The target is a carboxymuconolactone decarboxylase-like domain-containing protein from Clostridia.

Target sequence: MPNFPPFVQALEKRDPELYEAVTKVIEVAMKPGALDEKTKVFICLALDAYIGSERGVMALAKRARELGATEEELKEVLRIPYYVSGSRPLISANNAFAEQD

Starting nanobody binder, numbered sequentially along the chain: QVQLQESGGGLVQAGGSLRLSCAASGNLSSAASMGWYRQAPGKEREFVAGIDSGLKAYYADSVKGRFTISRDNAKNTVYLQMNSLKPEDTAVYYCAVTYMGFSGYGDEYRYWGQGTQVTVSS

The two are predicted to dock like this:
Amino acid sequence: MPNFPPFVQALEKRDPELYEAVTKVIEVAMKPGALDEKTKVFICLALDAYIGSERGVMALAKRARELGATEEELKEVLRIPYYVSGSRPLISANNAFAEQD
Amino acid sequence: QVQLQESGGGLVQAGGSLRLSCAASGNLSSAASMGWYRQAPGKEREFVAGIDSGLKAYYADSVKGRFTISRDNAKNTVYLQMNSLKPEDTAVYYCAVTYMGFSGYGDEYRYWGQGTQVTVSS
């Protein structure tokens, strides 16, 4: 069994220097700490929704439910990437009115 | 190179108990959770219980109060104590390692043992 996901584990032979750096980042970011696994999965879910990864969103929602996430929690998590995505057009739109103070 | 070896399955009467064990050989990242899934014939594999390297445990609703997961980090071994067993608990039980990650590619992030049969007779 590999120690890391397949796309990371493939680096071990191809580029060992990069493999060492990437695996350290994964452990620092994802080891249990102040945030529990459910919370970290929620963050990953929101990020995958922002990116538009359908496979990622489906898998992370399933994982979240395994960890006890409620449907209300999932709805709240998924509103955030929609809100964040909308900020860029709103910011840009203000430039059309820059002369008006 | 890391392998998962399950043990402890068998046949038991309803109301009985079994204890499953799963040992991981090799290096296991502190970012990985260990846990148990089960698959009954003709059904999809379903989550049963999980435990992270900080020993926080999670349970499916169908087993809460009846099953207890525990983990020995020094031995890279996870245990599932199954009490008050019901015929609907009959399944092949799989040990799994799950990586919390940026992108959940399903089974690519989850590594499986070969499974151990649990049969609960009425």

Every structure and every effect of a mutation described here is computed, not measured.

## Val97Tyr

The binder's Val97, in CDR3, has no steady contact with the target. After Val97Tyr, predicted affinity is about the same as for the starting design, which remains the current lead. The mutant has no reliable pose, so the ring's contacts are unknown.

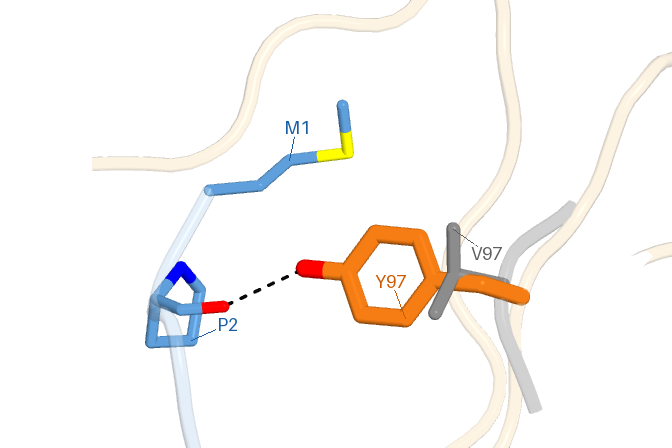
Val97Tyr with target Met1 and Pro2, showing the old side chain in gray, the new one in orange and target residues in blue. Here and below, any dashes link polar atoms that lie close in one sampled model; only those that persist from model to model count as bonds in the text.

## Ser30Asp

Ser30, in the binder's CDR1, only grazes target Glu27, Lys31 and Pro32. For Ser30Asp, we'd expect binding on par with the current lead, which stays. The mutant's placement is too uncertain to show how the charge is accommodated.

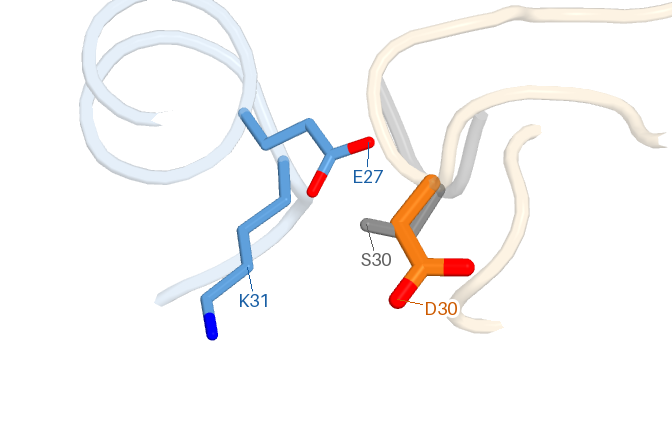
Ser30Asp with target Glu27 and Lys31.

## Asn27His

Also in CDR1, binder Asn27 brushes target Asn3. With Asn27His, the modelled interaction is essentially unaffected, and the mutation is left behind. Histidine makes a backbone hydrogen bond to target Asn3, with no apparent advantage.

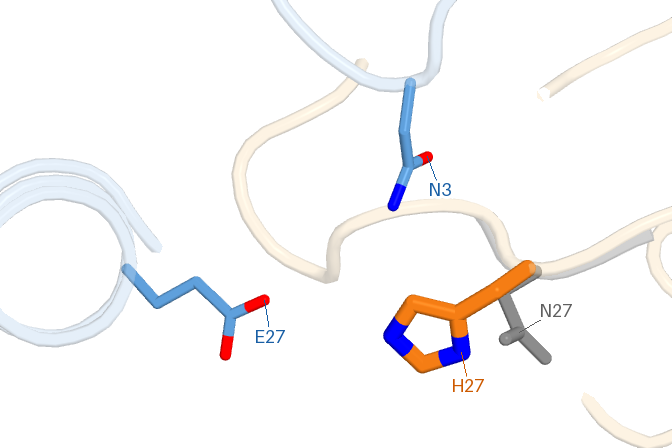
Asn27His with target Asn3 and Glu27.

## Thr98Tyr

The binder's Thr98, in CDR3, rests against target Arg63. Thr98Tyr seems to hurt predicted binding and is dropped. There is no dependable pose to inspect, but a ring may be too bulky here.

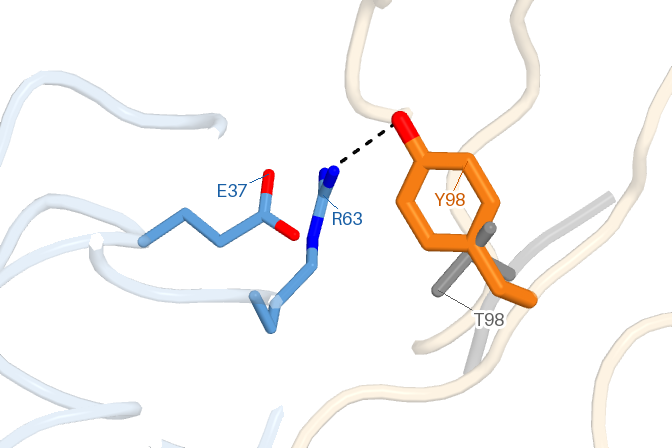
Thr98Tyr with target Glu37 and Arg63.

## Tyr58Asp

In CDR2, binder Tyr58 lies against target Glu37 and Leu67. After Tyr58Asp, predicted affinity is lower, so tyrosine stays. The pose is uncertain, but losing the ring's packing and putting an acid near the target's glutamate could both be costly.

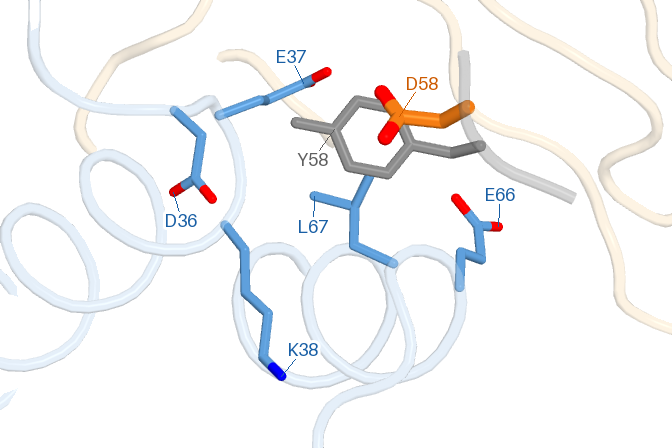
Tyr58Asp with target Asp36, Glu37, Lys38, Glu66 and Leu67.

## Glu108Val

The binder's Glu108, in CDR3, makes only glancing contact with target Pro6. For Glu108Val, we'd expect stronger binding, and this mutant becomes the current lead.

Valine settles against Ala59 and Leu60 on a target helix, a nonpolar patch that probably suits it better than a charged side chain. Other contacts shift too: binder Ser29 gains a backbone hydrogen bond to target Asn3, and binder Asp107 now touches target Gly56 and lies near target Asp48, a like charge.

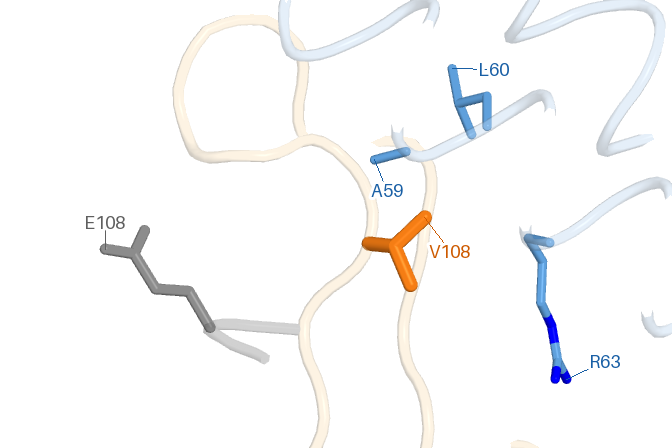
Glu108Val with target Ala59, Leu60 and Arg63, the old binder laid onto the new pose.

## Met100Ile

In the current lead, CDR3's Met100 contacts target Met30, Glu37, Lys40 and Val41. The modelled interaction benefits from Met100Ile, which is carried forward alongside Val108.

Isoleucine keeps all these partners except Glu37. Its shorter, branched side chain may fit the hydrophobic surface more snugly, with less flexibility to lose on binding. A better fit need not mean more contacts.

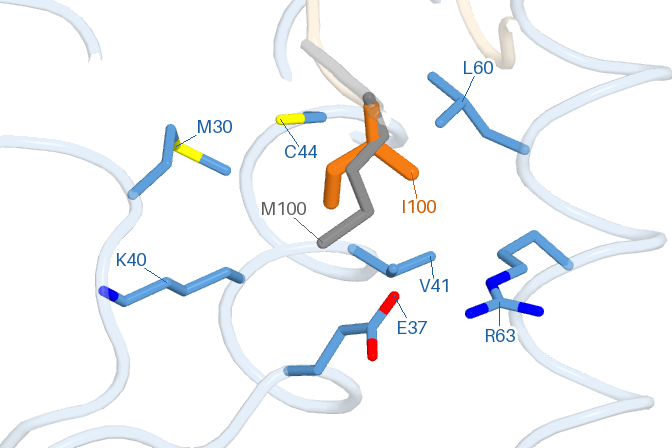
Met100Ile with target Met30, Glu37, Lys40 and Val41.

## Asp107Ser

Binder Asp107, in CDR3, sits against target Gly56 and Leu60, close to the negative charge of target Asp48. Asp107Ser seems to help predicted binding and joins Val108 and Ile100 in the current lead.

Serine preserves the packing and hydrogen-bonds to target Asp48, so the likely gain is a repulsion turned into an attraction. Meanwhile, binder Tyr99 gains a hydrogen bond to target Asn3 and loses touch with Pro5.

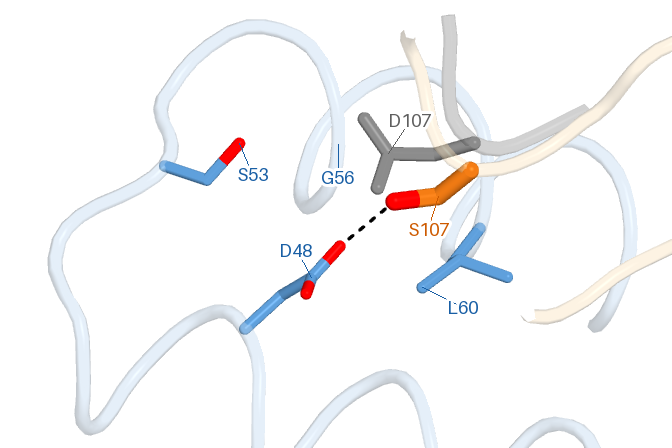
Asp107Ser with target Asp48, Gly56 and Leu60.

## Phe102Lys

The binder's Phe102, in CDR3, now nestles among target Pro5, Phe7, Val8 and Ile26. After Phe102Lys, predicted affinity is far lower, and the current lead stands.

Lysine merely skims target Phe7, and binder Ser103 loses its hydrogen bond to target Asp48. A flexible, charged chain is presumably a poor substitute for a ring in this hydrophobic cluster.

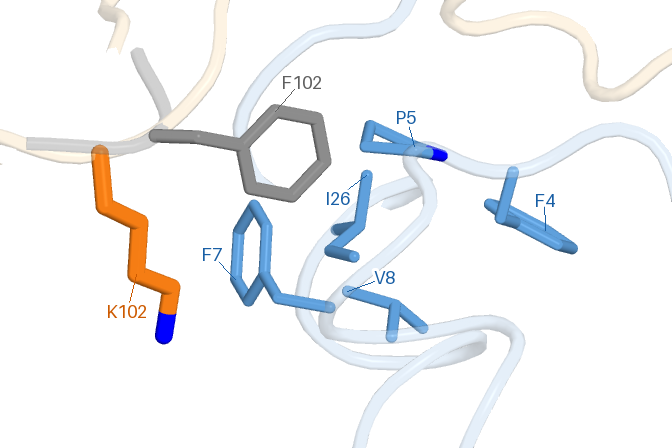
Phe102Lys with target Pro5, Phe7, Val8 and Ile26.

## Ala31Glu

In CDR1, binder Ala31 touches target Ile26 and Met30. For Ala31Glu, we'd expect much weaker binding, so alanine stays.

Glutamate keeps both contacts but brings its charge close to target Glu27, while binder Tyr105 loses target Pro5 and Pro6. Repulsion, plus the cost of placing a charge against nonpolar residues, is the likely explanation.

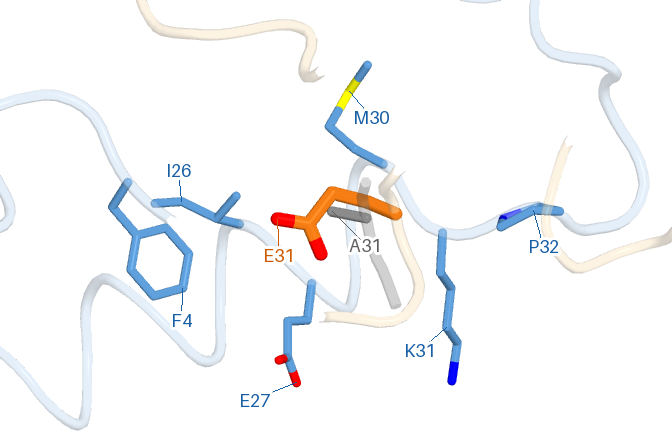
Ala31Glu with target Ile26, Glu27 and Met30.

## Thr98Trp

CDR3's Thr98 still lies against target Arg63. With Thr98Trp, the modelled interaction suffers badly, and threonine is retained.

Tryptophan keeps that contact and even hydrogen-bonds to target Glu37, but binder Gln1, Val2 and Asn27 lose hydrogen bonds to the target's N-terminus. Together with Thr98Tyr, this suggests there is little room for a large ring.

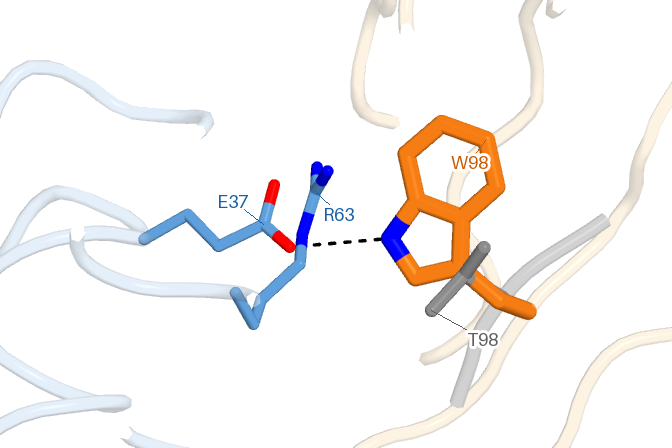
Thr98Trp with target Glu37 and Arg63.

## Gly106Ser

Binder Gly106, in CDR3, lightly touches target Arg55, Gly56 and Ala59. Gly106Ser seems to do little to predicted binding and is not kept. Serine finds no steady partner, suggesting a peripheral position that tolerates a small side chain.

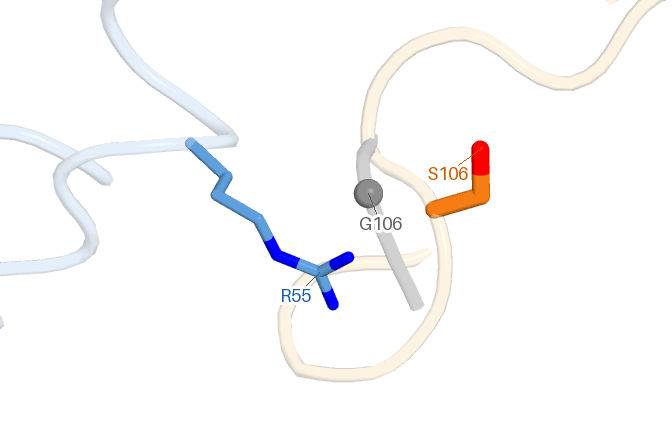
Gly106Ser with target Arg55.

## Ser53Ile

In CDR2, binder Ser53 rests on Pro32 in a target loop. After Ser53Ile, predicted affinity is lower, and the current lead holds. Isoleucine touches the same proline, so local contacts don't explain the decline. Some distant hydrogen bonds are lost, including binder Tyr99's to target Asn3.

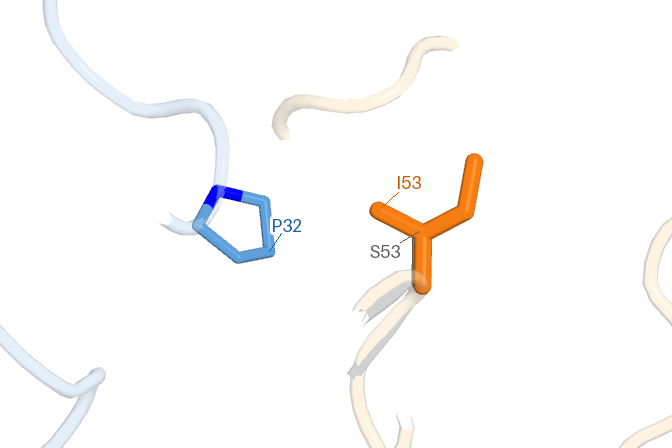
Ser53Ile with target Pro32.

## Tyr109Asn

The binder's Tyr109, in CDR3, hydrogen-bonds to the backbone of target Pro2 and lies against Phe4 and Pro5. For Tyr109Asn, we'd expect weaker binding, so tyrosine stays. Asparagine retains only target Pro5. It can form hydrogen bonds, but probably lacks the reach and flat surface needed here.

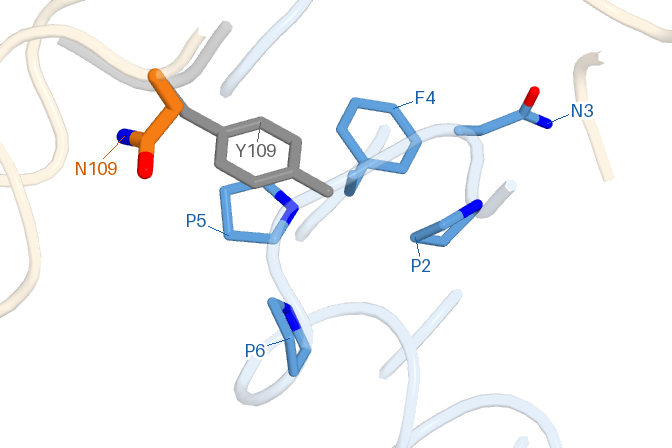
Tyr109Asn with target Pro2, Phe4 and Pro5.

## Phe102Leu

Here CDR3's Phe102, seated among target Pro5, Phe7, Val8 and Ile26, gives way to leucine. The modelled interaction suffers, and phenylalanine is retained.

Leucine reaches only target Phe7, and binder Tyr105 loses target Pro5 and Pro6. The penalty is smaller than with lysine, suggesting that hydrophobicity matters but the ring's size and shape matter too.

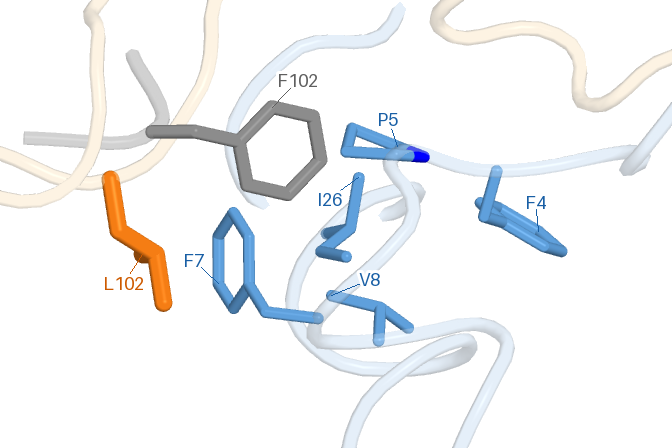
Phe102Leu with target Pro5, Phe7, Val8 and Ile26.

## Tyr99Ser

Binder Tyr99, in CDR3, packs against target Asn3 and Phe4 and hydrogen-bonds to the former. Tyr99Ser seems to hurt predicted binding severely and is discarded.

Serine only grazes this stretch, and binder Tyr37 and Ile100 lose contacts with target Arg63 and Lys40, respectively. The ring probably helps seat the wider interface, which a hydroxyl alone cannot do.

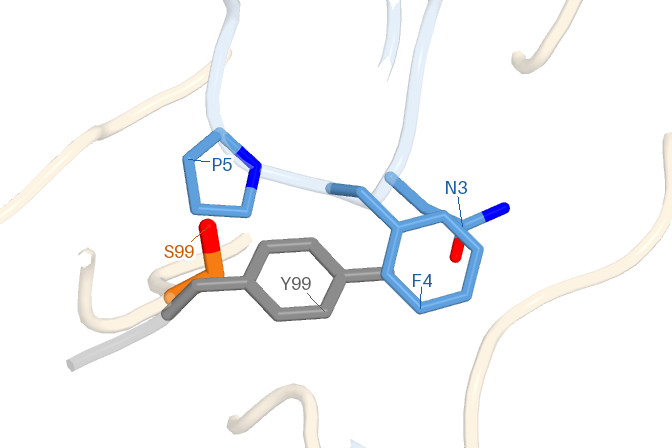
Tyr99Ser with target Asn3, Phe4 and Pro5.

## Arg110Phe

In CDR3, binder Arg110 forms a salt bridge with target Glu66 while lying near the positive target Arg63. After Arg110Phe, predicted affinity is lower, so arginine stays. Phenylalanine makes no lasting contact. The salt bridge appears to be worth more than relief from the neighboring like charge.

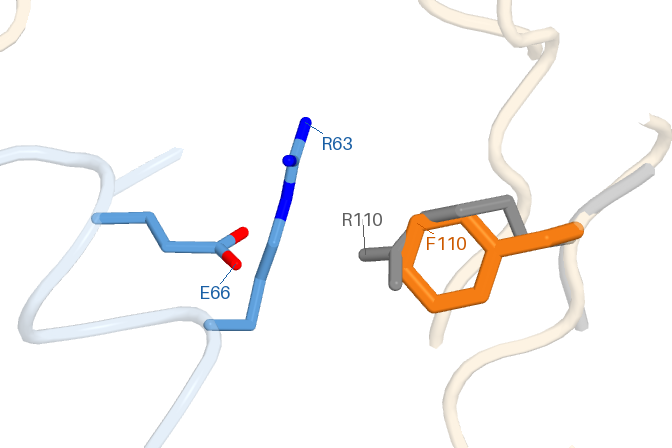
Arg110Phe with target Arg63 and Glu66.

## Ser53Tyr

CDR2's Ser53 still rests on target Pro32. For Ser53Tyr, we'd expect binding on par with the current lead, which is unchanged.

Tyrosine also touches that proline, so bulk alone cannot account for the isoleucine result. Both mutants lose hydrogen bonds from binder Gln1 and Val2 to target Met1, suggesting those bonds are not decisive.

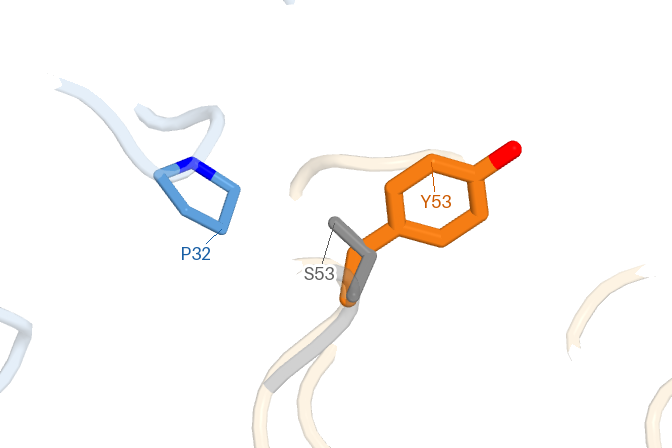
Ser53Tyr with target Pro32.

## What the target wants

The best design carries Glu108Val, Met100Ile and Asp107Ser, all in CDR3. It is predicted to bind far better than the starting design, though confidence in its modelled interface is only moderate.

Final sequence: QVQLQESGGGLVQAGGSLRLSCAASGNLSSAASMGWYRQAPGKEREFVAGIDSGLKAYYADSVKGRFTISRDNAKNTVYLQMNSLKPEDTAVYYCAVTYIGFSGYGSVYRYWGQGTQVTVSS

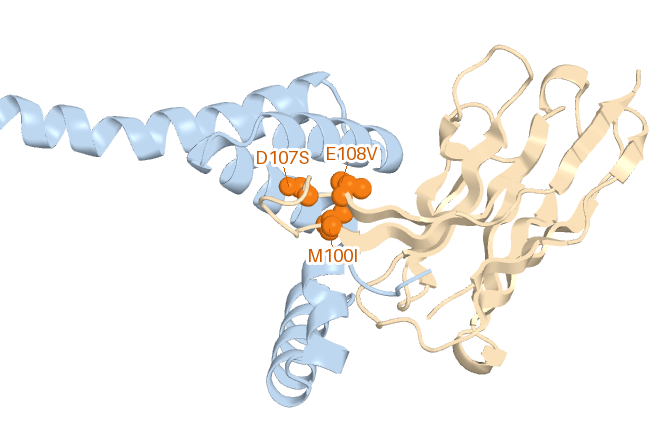
The whole final complex, with the target in pale blue, the binder in pale orange and the side chains that differ from the start as orange spheres.

The predictions favor aromatic rings against the target's N-terminal region: binder Tyr99 on Asn3 and Phe4, Tyr109 on Pro2, Phe4 and Pro5, and Phe102 in the cluster of Pro5, Phe7, Val8 and Ile26. On the target's helices they favor branched hydrophobic side chains, with binder Ile100 against Met30, Lys40 and Val41, and Val108 against Ala59 and Leu60.

Elsewhere, they favor a neutral hydrogen-bond donor at binder position 107 for target Asp48, arginine at 110 for target Glu66, and tyrosine at 58 for target Glu37 and Leu67. The small residues at binder positions 31 and 98 look worth keeping, while 27, 30, 97 and 106 tolerate the substitutions tried without apparent gain, and 53 gives mixed results.

The predictions argue against large rings at binder position 98, stripping the rings from 58, 99, 102 or 109, putting charges against hydrophobic patches, and placing acids beside the target's Glu27, Glu37 or Asp48.